# Tuning a nanobody against a Burkholderia inclusion body protein

A glutamate on a strand was the most distinctive residue of this site, meeting both side chains and backbone of the starting nanobody. The target was an inclusion body protein from Burkholderia, of which this sequence may be one domain.

Target: MAEPNQPADEPARCSDVLVIADVATLLDAYPDASLDPDAPTPVGGKYLYVMYGGVEQALGRNDSRIVAPLSPGDALHLHESALSLYGEKRVLFYRMTPADMGIVGPIELHTRESTVVVPNPDDPMQPRAQDLTEHFWRVPLAAVGSTDCEADFMIADRTCAPLAYFTWQVRIEVLGDTSPA

Starting nanobody: DVQLVESGGGSVQAGGSLRLSCAASGKTLSNLKVGWFRQAPGKEREGVAAGYPSIDDIYYADSVKGRFTVSLDNAENTVYLQMNSLKPEDTALYYCAATLRRGSDYLAPDYYDYWGQGTQVTVSS

In silico complex, binder last:
Amino acid sequence: MAEPNQPADEPARCSDVLVIADVATLLDAYPDASLDPDAPTPVGGKYLYVMYGGVEQALGRNDSRIVAPLSPGDALHLHESALSLYGEKRVLFYRMTPADMGIVGPIELHTRESTVVVPNPDDPMQPRAQDLTEHFWRVPLAAVGSTDCEADFMIADRTCAPLAYFTWQVRIEVLGDTSPA
Amino acid sequence: DVQLVESGGGSVQAGGSLRLSCAASGKTLSNLKVGWFRQAPGKEREGVAAGYPSIDDIYYADSVKGRFTVSLDNAENTVYLQMNSLKPEDTALYYCAATLRRGSDYLAPDYYDYWGQGTQVTVSS
């Protein structure tokens, strides 16, 4: 009698990470930022803040590190956002390249159709549903360790016109055997 | 296209200092991954220091940490390698290189697309 494969006792975990870019300060600091997506302008980490969901002390950090207290086989879901009046400018990752594919696997854009809850201007206590396309960048965790990663992003306006291309040098640390997120 | 021209090589006694220059034309260095590499006679080319000088994100080989420093002059589109406390083991032909390729170890020569012709550094005992 063949013994059944014993799958992992738990399903693979995903943790959400929010990356917030300080768009106004970035554009002011880099007036000659690249308009060539194949040659983005490198930026230091002080313009990008990393926030983690589900942790008691989830204060934003701008030290160019993404820390994953997760095991190999799990994944991070990266969400990029910008503070922008009336959503006039967006931050979008467009290419993310880890240096060590043995630590972090290929990072890919994922989208899904979703129904989200939005404010109801007639009665803010009675929110409404709205359909939209959500996206995130999936970071598969292949091994415990750390790797540098080149995270390329654009700033674009509401016409989808790119205003600047940047590259963010971020270190991804896979910690393994850790407390639940 | 990027053209890179190194200068500043020469002979110096052990313990001395030299500053190498890498002047670029065609593209601004501030948007490129830039590195210094060296090749001693009979040996393979090795990475010395490389990364994004415009944001001071440079990885140094262990053999040169604390002794060598990379800097960028944006106005002159020139990268420098300040080499202090030189040793006879630092004797080599030094190359400046640049790339737009993503990923990989900054010190890996195979991922660099643009190369200078090199400048000789000789450190005598």

Numbering runs sequentially along each chain and follows no antibody scheme. Every structure here, and every gain, loss or tie, was computed rather than measured.

That glutamate, target Glu150, lay in a polar patch with Asp148, Asp152, Arg95 and Gln169. Nearby ran a target loop that included Ala39 through Val43. Each round began from the best design so far, called the parent.

## Round 1: proline in place of Ser104

Binder Ser104, in CDR3, only brushed target Pro98 and Ala99. With proline there, the design was far inferior by the score, and the parent stayed. No reliable pose emerged. Proline restricts the backbone and removes its amide hydrogen, so it may have distorted the loop carrying binder Arg102 and Gly103.

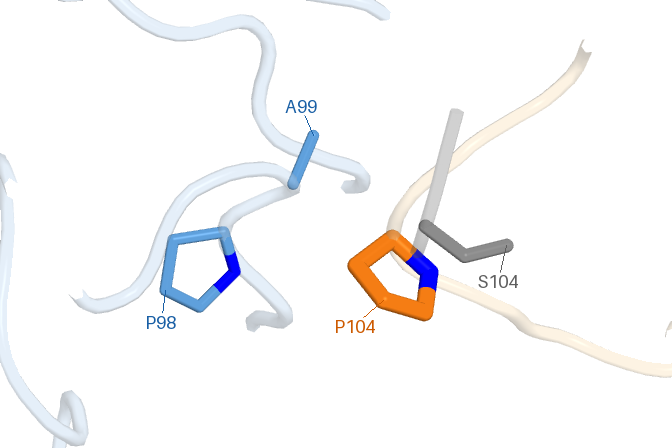
Proline (orange) in place of binder Ser104 (gray), with target Pro98 and Ala99 in blue. Dashes in these pictures mark polar contacts in a single prediction; the text follows the consensus of the predictions, so the two can differ.

## Round 2: aspartate in place of Tyr52, lysine in place of Arg101

Binder Tyr52, in CDR2, rested against target Pro42 and hydrogen-bonded to Glu150, which binder Arg101 in CDR3 merely grazed. The modelled interface deteriorated sharply, and both swaps were dropped. The variant could not be placed with confidence. Putting an acid beside target Glu150 seems the likelier cause, but neither swap was tested alone.

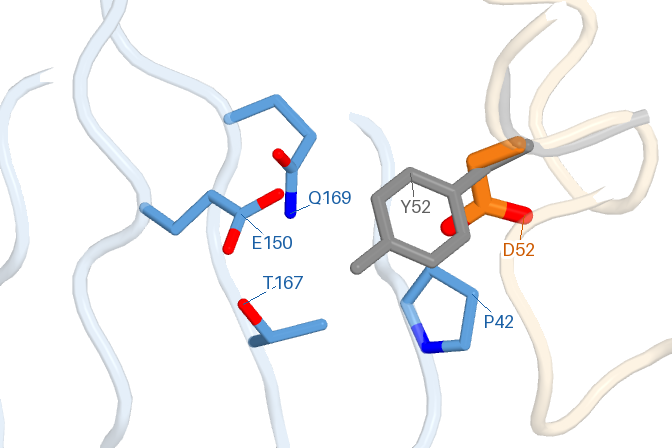
Aspartate in place of binder Tyr52, laid onto the parent's pose, with target Pro42, Glu150, Thr167 and Gln169.

## Round 3: leucine in place of Ser30, lysine in place of Tyr59

Binder Ser30, in CDR1, lightly touched target Pro42, while binder Tyr59, in CDR2, lay against target Asp148 and hydrogen-bonded to it. The double swap was superior by the score and became the parent.

Lys59 formed a salt bridge with target Asp148, despite the like charge of target Arg171 nearby. Leu30 remained a marginal contact, and binder Asn31 gained packing against target Pro40. The new charge pair is a plausible explanation, though the credit cannot be divided between the swaps.

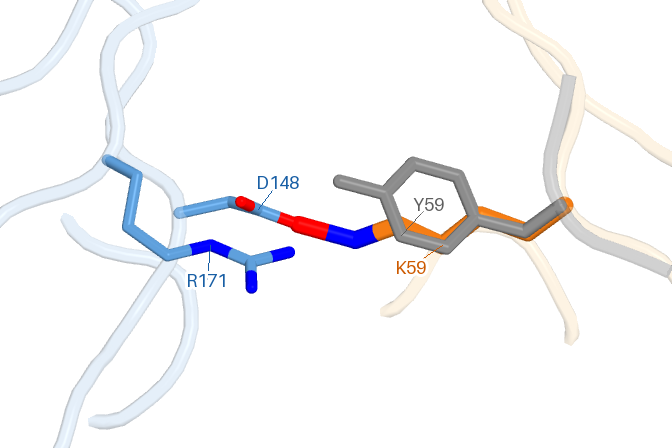
Lysine in place of binder Tyr59, with target Asp148 and Arg171.

## Round 4: aspartate in place of Asn31

Binder Asn31, in CDR1, nestled against target Ala39, Pro40 and Thr41, with a hydrogen bond to Thr41. Aspartate proved far inferior by the score and was discarded. It gave no trustworthy pose. Although nearly the same shape as asparagine, aspartate lacks the amide donor, and its charge was probably unwelcome near a target loop containing Asp36 and Asp38.

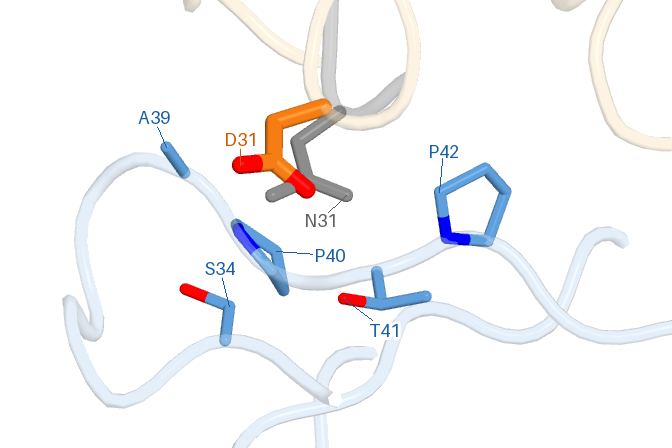
Aspartate in place of binder Asn31, laid onto the parent's pose, with target Ser34 and Ala39 through Pro42.

## Round 5: arginine in place of Leu100

In CDR3, binder Leu100 leaned on target Ala39. Arginine left the modelled interface about level, so leucine stayed. Arg100 made a salt bridge with target Asp36, and binder Arg102 gained contact with target Pro40. The charge pair may simply have offset the lost nonpolar contact, since salt bridges exposed to water often add little.

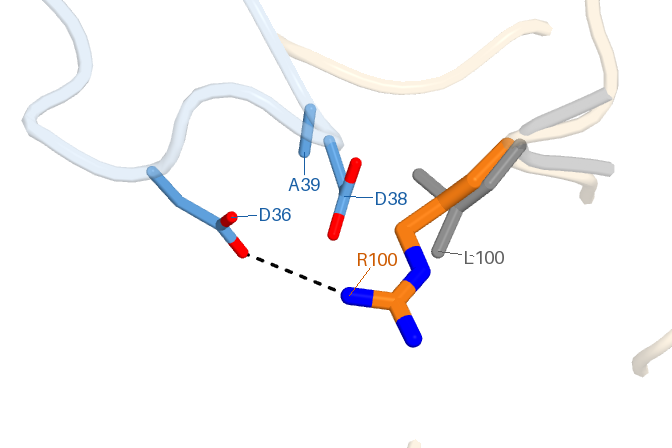
Arginine in place of binder Leu100, with target Asp36, Asp38 and Ala39.

## Round 6: asparagine in place of Ile55

Binder Ile55, in CDR2, covered target Pro42 and Val43. With asparagine, the modelled interface deteriorated badly, and the parent was kept. Asn55 still touched both residues and even added a hydrogen bond to the backbone of Val43. This nonpolar patch apparently preferred a hydrocarbon partner, with the new bond failing to repay the cost of pulling an amide out of water.

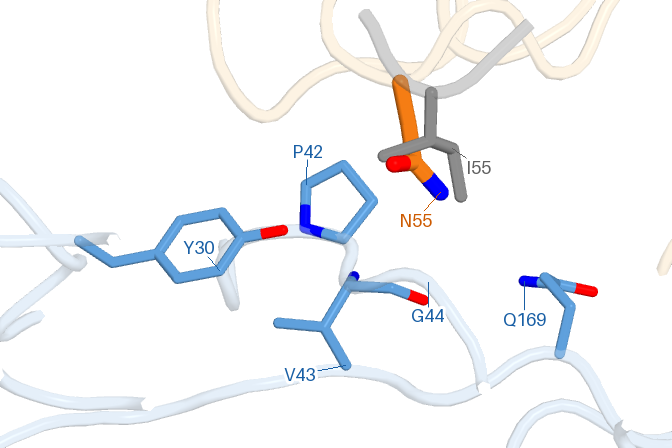
Asparagine in place of binder Ile55, with target Tyr30, Pro42, Val43, Gly44 and Gln169.

## Round 7: histidine in place of Tyr106

Binder Tyr106, in CDR3, hydrogen-bonded to target Gln169. The histidine variant was inferior by the score and was not carried forward. His106 lost that bond and only skimmed target Glu150, against which binder Arg102 now packed. Histidine can form hydrogen bonds too, but it probably lacked tyrosine's reach.

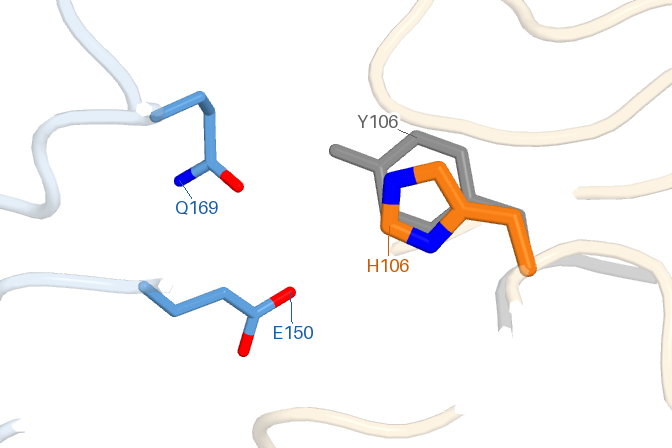
Histidine in place of binder Tyr106, with target Glu150 and Gln169.

## Round 8: isoleucine in place of Leu30, valine in place of Ile55

Binder Leu30 grazed target Pro42, and binder Ile55 sat on target Pro42 and Val43. By the score, the pair was about even with the parent, which remained.

Both new residues kept those contacts. Elsewhere, binder Arg102 gained packing against target Pro40, while binder Tyr106 lost its bond to target Gln169. Set beside the asparagine result, this suggested that nonpolar character mattered more than exact size at binder position 55, although valine was not tested alone.

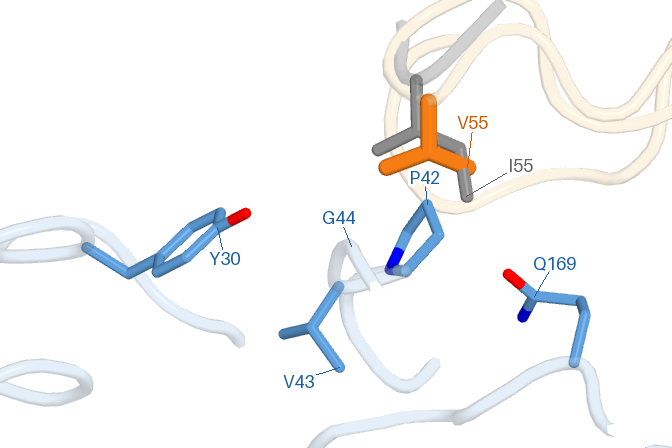
Valine in place of binder Ile55, with target Tyr30, Pro42, Val43, Gly44 and Gln169.

## Round 9: proline in place of Thr28

Binder Thr28, in CDR1, had no consistent contact with the target. The modelled interface improved with proline, and Pro28 joined Leu30 and Lys59 in the parent. Proline made no steady contact either, so the contacts did not explain the gain. It may have stiffened CDR1 in a useful shape.

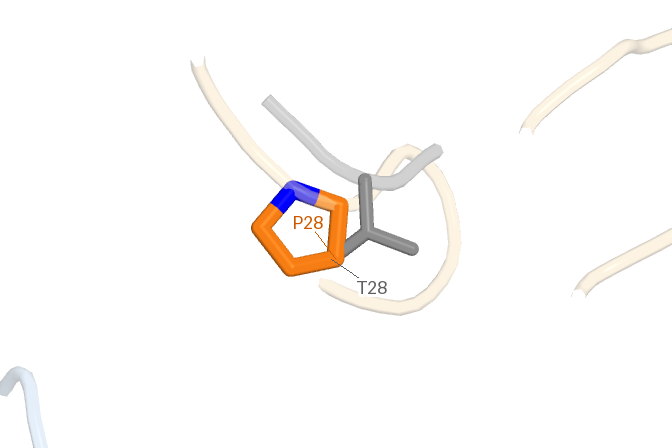
Proline in place of binder Thr28, with no target residue close enough to draw.

## Round 10: phenylalanine in place of Leu30

Binder Leu30 still made only glancing contact with target Pro42. The modelled interface neither improved nor deteriorated appreciably with phenylalanine, and leucine was retained. The ring did reach target Tyr30 and Thr41. Because this added packing brought no clear benefit, binder position 30 looked like a tolerant spot on the rim.

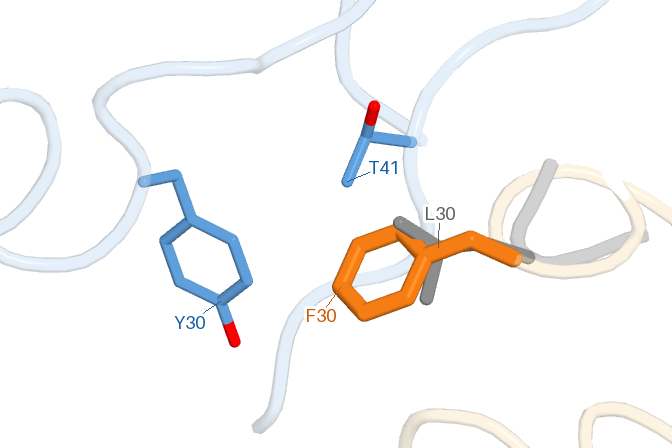
Phenylalanine in place of binder Leu30, with target Tyr30 and Thr41.

## Round 11: valine in place of Ser104

In this parent, binder Ser104 just reached target Ala99. Valine was superior by the score and was carried forward. It made only a faint contact with target Glu150, too little to explain the result. Its branched side chain may have steadied CDR3 while keeping the backbone amide hydrogen and avoiding the ring constraint of proline.

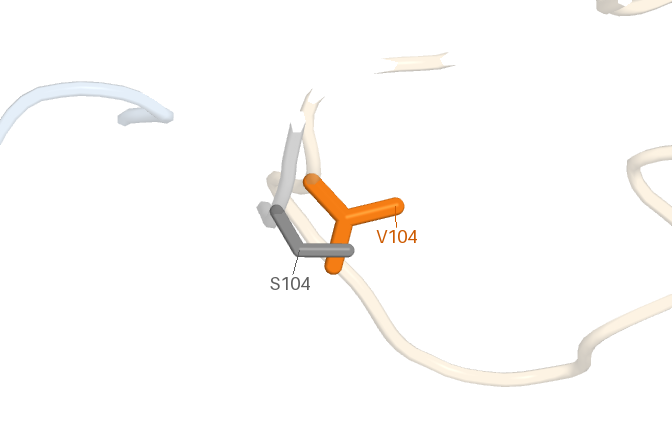
Valine in place of binder Ser104, with no target residue near enough to be shown.

## Round 12: isoleucine in place of Lys27

Binder Lys27, in CDR1, lay at the edge of contact with target Asp36. The modelled interface deteriorated on swapping it for isoleucine, so lysine stayed. Ile27 had no lasting target contact. Lysine may have supplied a loose attraction to the acidic loop, or simply suited an exposed position better.

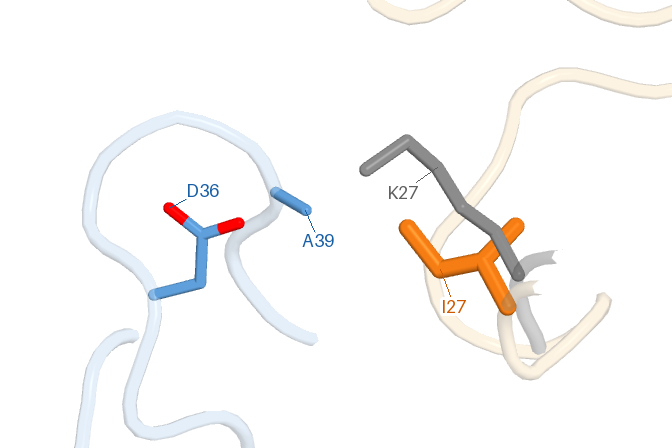
Isoleucine in place of binder Lys27, with target Asp36 and Ala39.

## Round 13: tyrosine in place of Asn31

Binder Asn31 still fitted against target Ala39, Pro40 and Thr41 and hydrogen-bonded to Thr41. By the score, tyrosine was far inferior, and it was rejected. Tyr31 gave up those contacts and lay against target Ser34 instead. The ring was probably too large for the niche. Together with the aspartate result, this pointed to a need for a compact, neutral, hydrogen-bonding side chain.

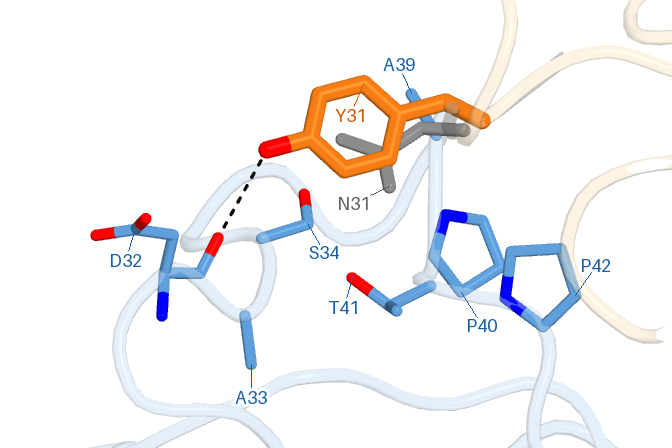
Tyrosine in place of binder Asn31, with target Asp32 through Ser34 and Ala39 through Pro42.

## Round 14: leucine in place of Gly103

Binder Gly103, in CDR3, hydrogen-bonded through its backbone to target Glu150. Leucine made the modelled interface deteriorate steeply, and glycine was kept.

Leu103 preserved the backbone bond and packed against target Thr97, Pro98 and Ala99, while binder Leu30 reached target Thr41. However, binder Tyr52 lost its bond to target Glu150, binder Lys59 its salt bridge to target Asp148, and binder Arg102 its contact with target Pro40. Making room for a side chain probably shifted the nanobody away from those partners.

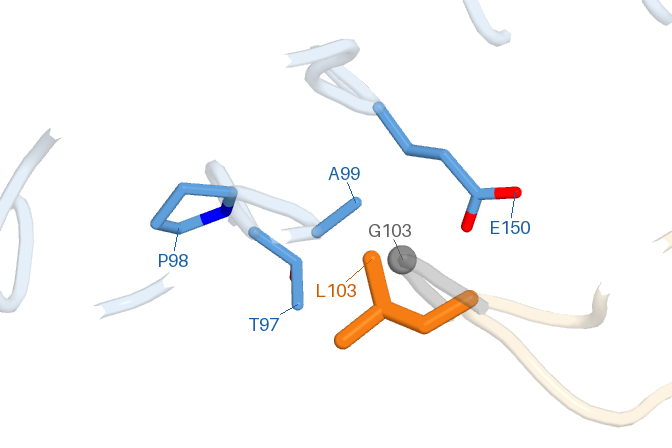
Leucine in place of binder Gly103, with target Thr97, Pro98, Ala99 and Glu150.

## Round 15: histidine in place of Arg102, asparagine in place of Gly103

Binder Arg102 formed salt bridges with target Glu150 and Asp152 and a hydrogen bond with Thr167. It also lay against target Pro40, Thr97 and the like-charged Arg95. Binder Gly103 supplied its backbone bond to target Glu150. The double swap was far inferior by the score, and the parent stood.

His102 hydrogen-bonded to target Arg95 and touched Arg95, Thr97 and Glu150, but made no salt bridges. Asn103 kept the backbone bond, bonded to the backbone of target Thr97 and Pro98, and added packing nearby. Binder Leu30 again reached target Thr41, while binder Tyr52, Lys59 and Tyr106 lost their polar links to the target. Losing arginine's charge and crowding the glycine position could both have contributed, and this round did not separate them.

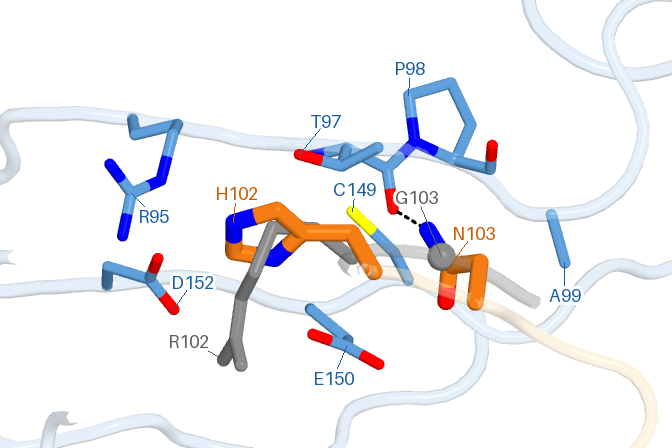
Histidine in place of binder Arg102 and asparagine in place of Gly103, with target residues including Arg95, Thr97, Pro98, Glu150 and Asp152.

## The resulting design

The best design came from round 11. It carried proline in place of Thr28, leucine in place of Ser30, lysine in place of Tyr59 and valine in place of Ser104. It was far superior to the start by the score, and its interface was predicted with confidence.

Final nanobody: DVQLVESGGGSVQAGGSLRLSCAASGKPLLNLKVGWFRQAPGKEREGVAAGYPSIDDIKYADSVKGRFTVSLDNAENTVYLQMNSLKPEDTALYYCAATLRRGVDYLAPDYYDYWGQGTQVTVSS

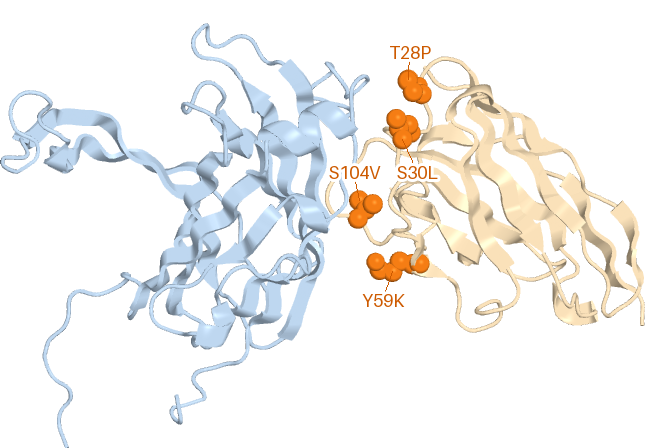
The whole final complex, with the target pale blue, the binder pale orange and the side chains that differ from the start as orange spheres.

## What this target wants from a binder

The predictions favored positive charges and hydrogen-bond donors facing the acidic strands. Target Glu150 was held by binder Lys33, Tyr52, Arg102 and the backbone of Gly103, with Arg102 also pairing with target Asp152. Binder Lys59 met target Asp148, and binder Tyr106 had the length to reach target Gln169. Lys33 was never varied, and positions 52, 59 and 102 changed only alongside other swaps, so their importance rests partly on their contacts.

Against the target loop, the models preferred a small neutral amide at binder position 31 and a branched nonpolar side chain at 55. On the binder's periphery they favored Lys27, Pro28 and Val104, the latter two perhaps for loop shape, while positions 30 and 100 tolerated the alternatives tried.

The binder swaps to avoid, by these predictions, were an acid or a large ring at 31, a polar amide at 55, added bulk at 103, proline at 104 and histidine at 106. An acid at 52 and the loss of Arg102 were also suspect. Extra local contacts did not compensate when the network around target Glu150 and Asp148 was disturbed.